The target was NadR, a transcription repressor from the Bacillaceae. The site of interest was a surface built from helices, strands and loops, with many nonpolar side chains among its polar groups.

Target sequence: MPRDKKLSGEERRRQIADSLKKETEPQKGGALAEKHGVSRQVIVQDISLLKAANYPIIATPQGYLYNHPQTETEKTTSIIACRHTKAEMAEELNILVDHGILVKNVIVEHAAYGELSGQLMIKSRKDVERFQQLMDEQEASLLADLTDGLHLHTVEADDEPSIEEAKQALKTRGFLVEHVADE

Starting design, a helical minibinder of 65 residues: SPREDVELLFRIFRRLAREGFSYKEIYRILRRYQRRNTSLFKDEEELEKLFRVIKFFYALEILAQ

This is the structural model for those sequences.
């Protein structure tokens, strides 16, 4: 017997997709569950069905996010290579966000496993704090732990000078890798 | 191949996480699968590192929820 249903599943999924597409901020599954009067598990199923229908929805530490096509933004993107310990993670990320950088992901290339990546969408010190808390609470390892701290980020900023300033700050702290191969 | 084996483990992991299984339950299922396929991950230390990385992806999934 369905309980607390207010819309058909199809109509609810359409509303979720529209909301994610319009909003610039990620939306937590719990918040979506409250909004639509359903359980979190129903929302997880809805997101799975939307992904299967080729909606570009990604899961991040801040919630679900619609990954808009690049042509809809006038932002600059770049790839930055970094190396640091797990203990230095928050410092690295805070340097980036303090320069107005959106940290979209983390990427490692592993000799045996290939490319491994995770979506982050970290843009503020608050996001860094939440991510750090998550990693500590779950006793999880960073992707970079597989590669002795070496990793890449796809970053986004309003302009190239912001990215170059952030790279200089990372270099000064000793986190920037400028020679990726055989170093 | 190790790459194909890892891809399969991640596929199984993601399906179970979306179905609401806890990390402990997922770990148990994946270890049972790994034991049947002994050629997958000869090094227990490397295998443990991989499962800690899977925990990273699990954490990302539950935070979005």
């Amino acid at each position: 017997m369905p309980r607390d249903k207010k819309l058909s599943g199809e109509e609810r999924r359409r509303q979720i997709a529209d909301s994610l597409k319009k909003e610039t901020e990620p939306q937590k599954g719990g918040a979506l569950a409250e909004k639509h009067g359903v359980s979190r598990q129903v929302i997880v199923q809805d997101i799975s069905l939307l992904k299967a229908a080729n909606y570009p929805i990604i899961a991040t530490p801040q919630g679900y996010l619609y990954n808009h096509p690049q042509t809809e933004t006038e932002k600059t993107t770049s790839i930055i290579a970094c190396r640091h310990t797990k203990a230095e993670m928050a410092e690295e990320l805070n340097i980036l966000v303090d320069h107005g950088i959106l940290v979209k992901n983390v990427i490692v290339e592993h000799a045996a496993y290939g490319e491994l990546s995770g979506q982050l969408m970290i843009k503020s010190r608050k996001d860094v704090e939440r991510f750090q808390q998550l990693m500590d609470e779950q006793e999880a390892s960073l992707l970079a732990d597989l590669t002795d701290g070496l990793h890449l980020h796809t970053v986004e900023a309003d302009d190239e000078p912001s990215i170059e300033e952030a790279k200089q700050a990372l270099k000064t702290r000793g986190f920037l890798v400028e020679h990726v191969a055989d170093e | 191949s190790p790459r194909e084996d890892v891809e399969l483990l991640f596929r199984i992991f993601r399906r179970l996480a979306r179905e609401g299984f806890s990390y402990k339950e997922i770990y148990r299922i994946l270890r049972r699968y790994q034991r049947r396929n002994t050629s997958l991950f000869k090094d227990e230390e490397e295998l443990e590192k991989l499962f800690r990385v899977i925990k990273f992806f699990y954490a990302l999934e539950i935070l979005a929820q």

All structures and outcomes here were computed, so a change in binding means a prediction and never a measurement.

At the start, the binder's helix 3 supplied most of the interface. Its Phe56 lay against target Phe131, Met135 and Leu143, while the binder's C-terminal end reached another region, around target Gly29 and Pro61. Helix 1 met target Tyr113 and Leu116. A script chose the mutations, making each variant from the best design so far, called the template.

## Variant 1: R18T + F41I

R18T + F41I came out about level in the prediction, and the starting design remained the template. Binder Arg18 in helix 1 had only grazed the target, while Phe41, in a loop, had rested on target Tyr113. Neither replacement held a lasting contact. Those interactions may have mattered little, or new hydrogen bonds to target Gln138 and Glu139 may have compensated.

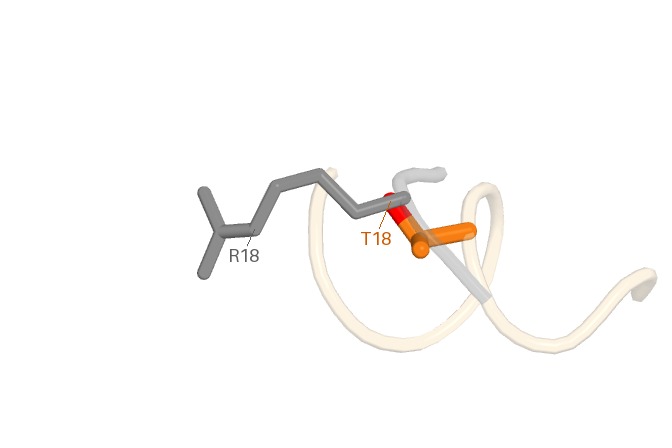
R18T, with the old binder laid onto the new pose and no target residue near enough to draw; close-ups show old side chains in gray, new ones in orange and target residues in blue. These views use one predicted model apiece and draw its polar contacts as dashes; the text counts only contacts that most of the models share.

## Variant 2: P2Y + F57A + A64M

By the model, P2Y + F57A + A64M was less likely to bind. It could not be placed reliably, so its new contacts were unknown. Binder Phe57 had covered target Ser117 and Leu143, and Ala64 had sat against target Ala59, Gly63 and Tyr64. Removing the ring or crowding the small residue's space could each have hurt.

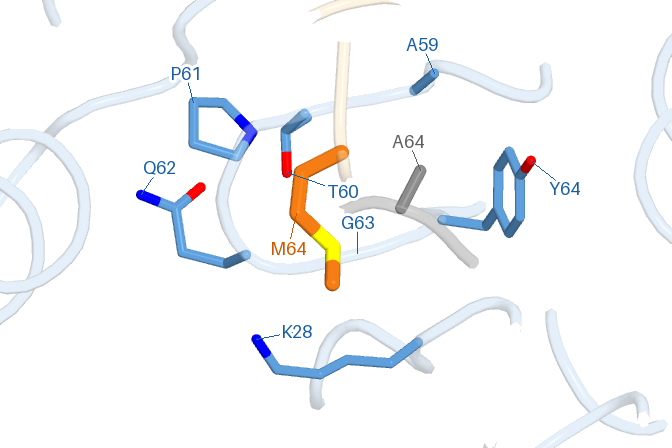
A64M beside target Lys28, Ala59, Pro61, Gly63 and Tyr64.

## Variant 3: R52L + A59L

R52L + A59L left predicted binding essentially unchanged and was not carried forward. In helix 3, binder Leu52 still touched target Ser141 but lacked the earlier hydrogen bond between their backbones. Binder Leu59 kept the contact with target Gln138 and lost Leu134. Simply adding nonpolar surface brought no evident benefit.

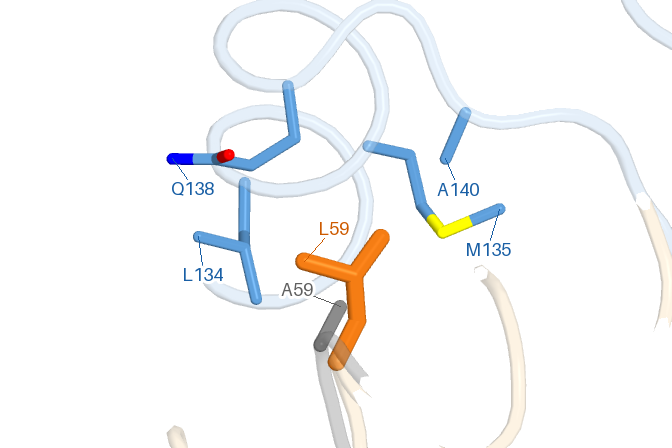
A59L among target Leu134, Met135, Gln138 and Ala140.

## Variant 4: F57G + L60V + E61Y

F57G + L60V + E61Y fell behind in the prediction, with no dependable pose. Binder Leu60 had touched target Pro61, and Glu61 had made only marginal contact. Glycine both removed the binder's Phe57 ring and tends to destabilize helices, making it a plausible cause, though it was not tested alone.

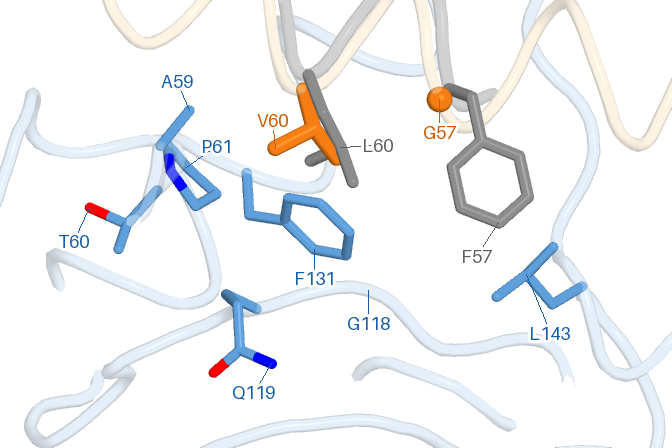
L60V and F57G near target Pro61, Gly118, Gln119, Phe131 and Leu143.

## Variant 5: R3V + L63F

R3V + L63F came out far ahead in the prediction and became the template. Near the end of helix 3, binder Leu63 had contacted target Lys28, Pro61 and Leu134. The pose shifted, and Phe63 settled against target Ile122, Arg130, Phe131 and Leu134, a largely nonpolar patch suited to an aromatic ring.

In helix 1, Val3 rested on target Gly114, which arginine had only brushed. Binder Arg14 gained a hydrogen bond to the backbone of target Ser117, and the binder's Glu46 backbone gained one to target Tyr113. The new ring offered an appealing explanation, but the gain belonged to the pair.

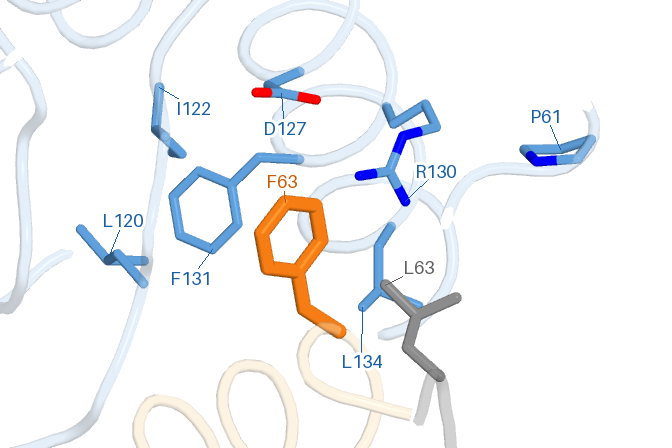
L63F with target Pro61, Ile122, Arg130, Phe131 and Leu134.

## Variant 6: F56H + A59F

With F56H + A59F, the model found binding far less likely and gave no trustworthy placement. Binder Phe56 had nestled among target Val106, Met135, Leu142 and Leu143, where the smaller, more polar histidine was probably a poor match. Phenylalanine in place of binder Ala59 may also have crowded the neighbouring target helix.

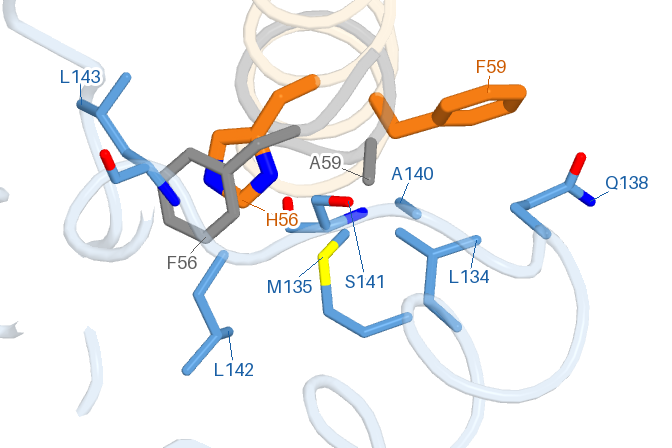
F56H and A59F near target Leu134, Met135, Gln138, Leu142 and Leu143.

## Variant 7: V6A + L50A

The prediction put V6A + L50A behind the template. Binder Val6 in helix 1 and Leu50 in helix 3 had both pressed on target Tyr113. Ala6 kept that contact, but Ala50 scarcely reached, and the binder's Glu46 backbone lost its hydrogen bond. Fresh contacts from binder Val3 and Val53 apparently did not make up for the shorter side chains.

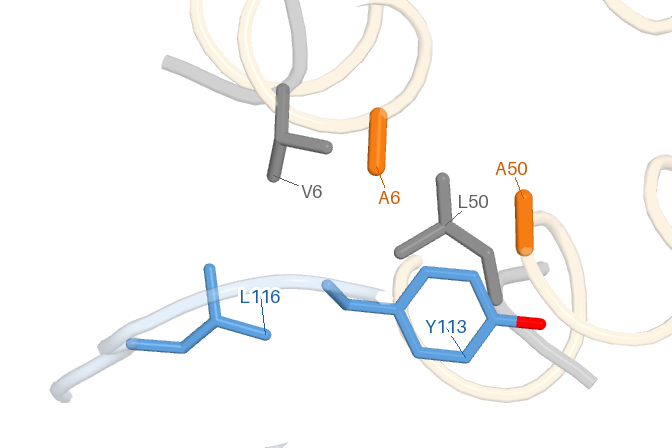
V6A and L50A with target Tyr113 and Leu116.

## Variant 8: R52V + F56K

R52V + F56K was far less likely to bind, by the model, and its position on the target was uncertain. Binder Arg52 had held no stable contact in this template, so suspicion fell on position 56. Lysine there would have brought a charge into the nonpolar patch around target Met135 and Leu143, which is usually costly.

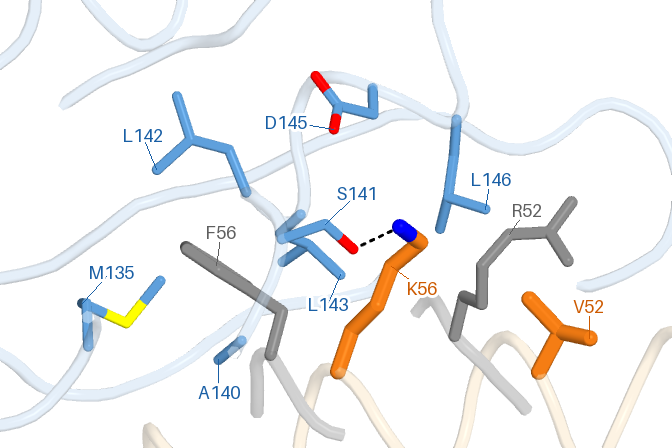
F56K and R52V near target Met135, Ser141, Leu142, Leu143 and Leu146.

## Variant 9: F57Y + Y58F + F63L

F57Y + Y58F + F63L landed far behind in the prediction, without a reliable pose. Binder Phe57 had lain along target Leu116, Ser117 and Gly118, and binder Tyr58 against target Gln138. The mutations added a hydroxyl to the first ring, took one from the second and removed the ring at 63. Each looked conservative, and their separate costs could not be resolved.

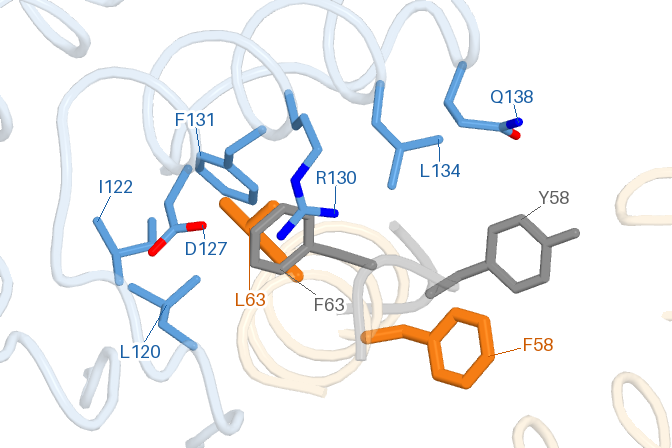
F63L and Y58F, laid onto the earlier design's pose, with target Ile122, Arg130, Phe131, Leu134 and Gln138.

## Variant 10: K55D + L60T

The model made K55D + L60T far less likely to bind. Binder Lys55 had donated a hydrogen bond to the backbone of target Gln138, which a charged aspartate side chain cannot do, and Asp55 touched target Ala140 instead. Binder Leu60 had reached target Val106, Gly118, Leu120 and Phe131, whereas the polar Thr60 retained only Phe131. Either loss could have contributed.

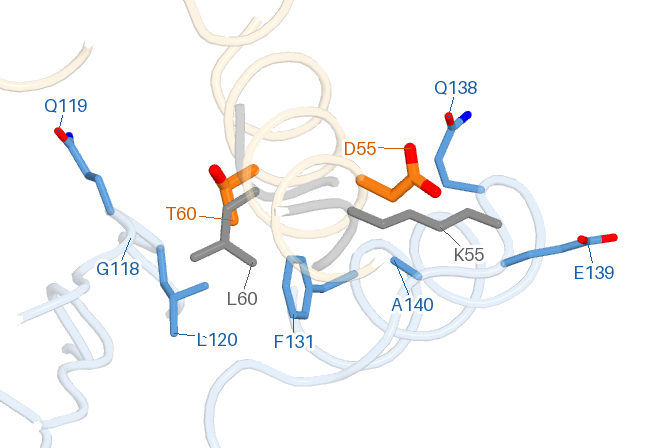
L60T and K55D with target Gly118, Leu120, Phe131, Gln138 and Ala140.

## Variant 11: F10L + I62H

F10L + I62H also came out far behind in the prediction, and no convincing complex emerged. Binder Phe10 in helix 1 had leaned on target Leu116, and Ile62 in helix 3 on target Leu134. Shrinking one side chain and making the other polar may have weakened both nonpolar contacts.

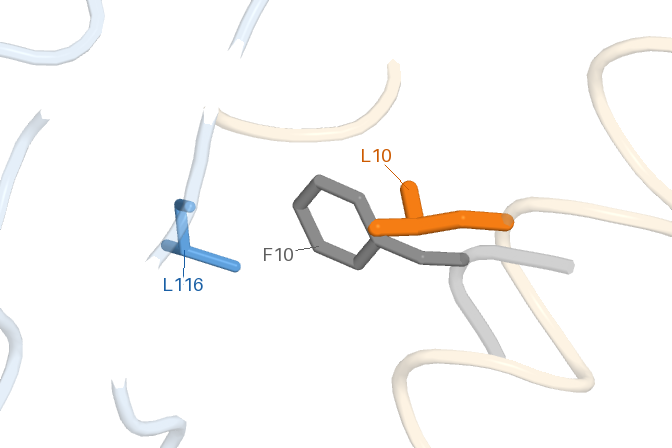
F10L beside target Leu116.

## Variant 12: V53I + L60V

V53I + L60V was more likely to bind, by the model, and became the template. Binder Ile53 still met target Leu146, and Val60 kept the partners leucine had: target Val106, Gly118, Leu120 and Phe131. The contacts did not explain the gain. Valine did preserve packing that the similarly shaped threonine had lost, suggesting that nonpolar character mattered more than length. L60V had also appeared in variant 4, but with other mutations and before the pose shifted.

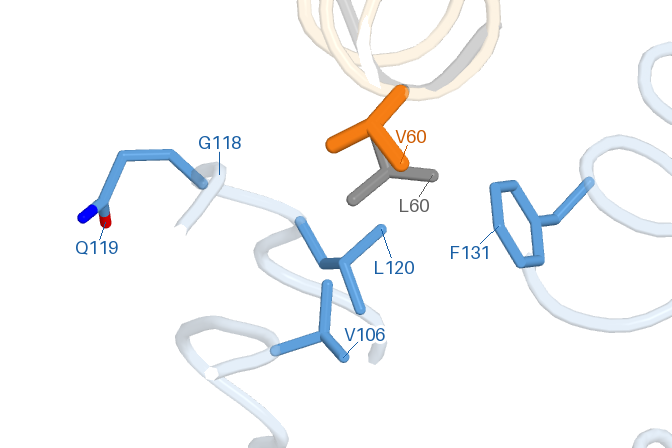
L60V, with the old binder laid onto the new pose, near target Val106, Gly118, Leu120 and Phe131.

## Variant 13: P2L + R52K + A59V

P2L + R52K + A59V moved ahead in the prediction, and all three mutations entered the template. Binder Leu2 lay against target Ala112 and Tyr113, which proline had only skimmed, and Lys52 reached target Leu146. Binder Val59 added target Leu134 and Met135 to alanine's contact with Gln138. Valine may have filled that space without excess bulk, although the credit could not be divided.

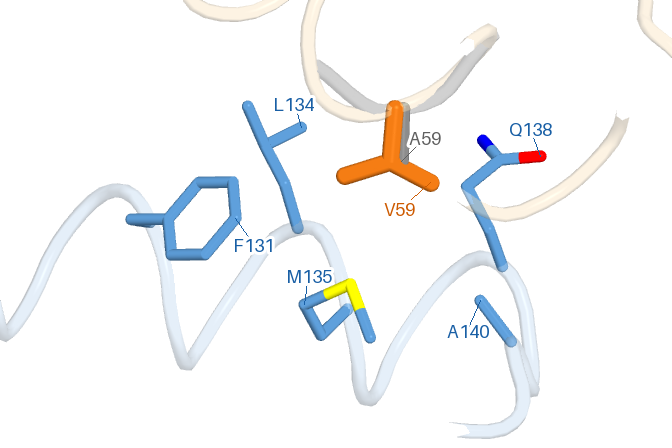
A59V among target Phe131, Leu134, Met135, Gln138 and Ala140.

## Variant 14: Y23W + F56Y

Binding became less likely, by the model, with Y23W + F56Y. Binder Trp23 in helix 2 turned a glancing contact with target Gln138 into packing and a hydrogen bond. Binder Tyr56, however, lost target Val106, Phe131 and Leu143 while keeping Met135 and Leu142. Its hydroxyl was probably unwelcome in such nonpolar surroundings.

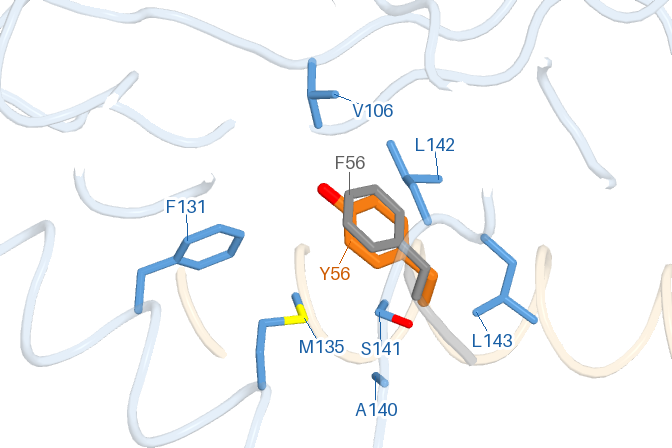
F56Y with target Val106, Phe131, Met135, Ser141, Leu142 and Leu143.

## Variant 15: L50A + K55R

L50A + K55R came out behind in the prediction. Binder Arg55 preserved lysine's hydrogen bond to the backbone of target Gln138, while Ala50 again nearly lost touch with target Tyr113. The echo of variant 7 pointed to the missing leucine, though neither variant isolated it.

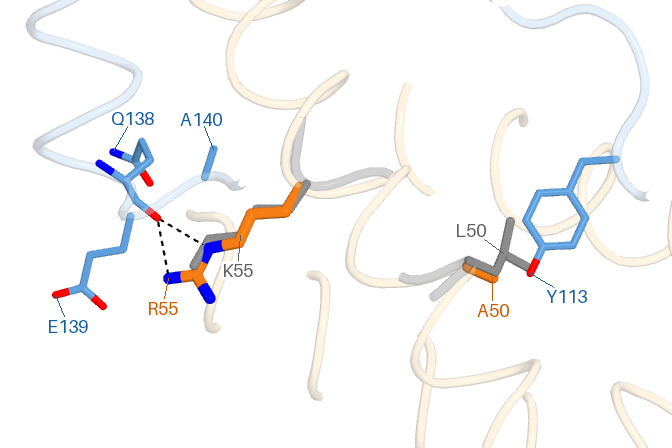
K55R and L50A with target Tyr113, Gln138, Glu139 and Ala140.

## What the target wanted

The best design was variant 13, carrying P2L + R3V + R52K + V53I + A59V + L60V + L63F. It came out far ahead of the start in the prediction, with a confidently modelled interface.

Final sequence: SLVEDVELLFRIFRRLAREGFSYKEIYRILRRYQRRNTSLFKDEEELEKLFKIIKFFYVVEIFAQ

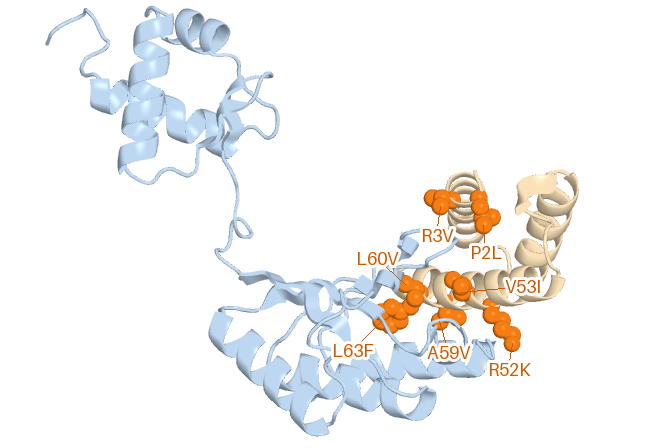
The whole final complex, with the target pale blue, the binder pale orange and side chains that differ from the start as orange spheres.

The predictions favored a nonpolar face on binder helix 3, with phenylalanine at 56, 57 and 63. Phe56 sat among target Val106, Phe131, Met135, Leu142 and Leu143, Phe57 followed the target strand from Leu116 to Gly118, and Phe63 occupied the patch around target Ile122 and Leu134. Branched aliphatic residues at binder positions 53, 59, 60 and 62 filled in around these rings.

The model also favored surrounding target Tyr113 with binder Leu2, Val3, Val6 and Leu50, and keeping binder Phe10 on target Leu116. Long hydrogen-bond donors, binder Arg14 and Lys55, reached the target backbone at Ser117 and Gln138.

Because mutations always came in groups, the lessons for single positions remained inferences. With that caution, the predictions argued against polar groups at binder positions 56, 60 and 62, an acidic residue at 55, alanine at 50, and replacing any of the three central phenylalanines.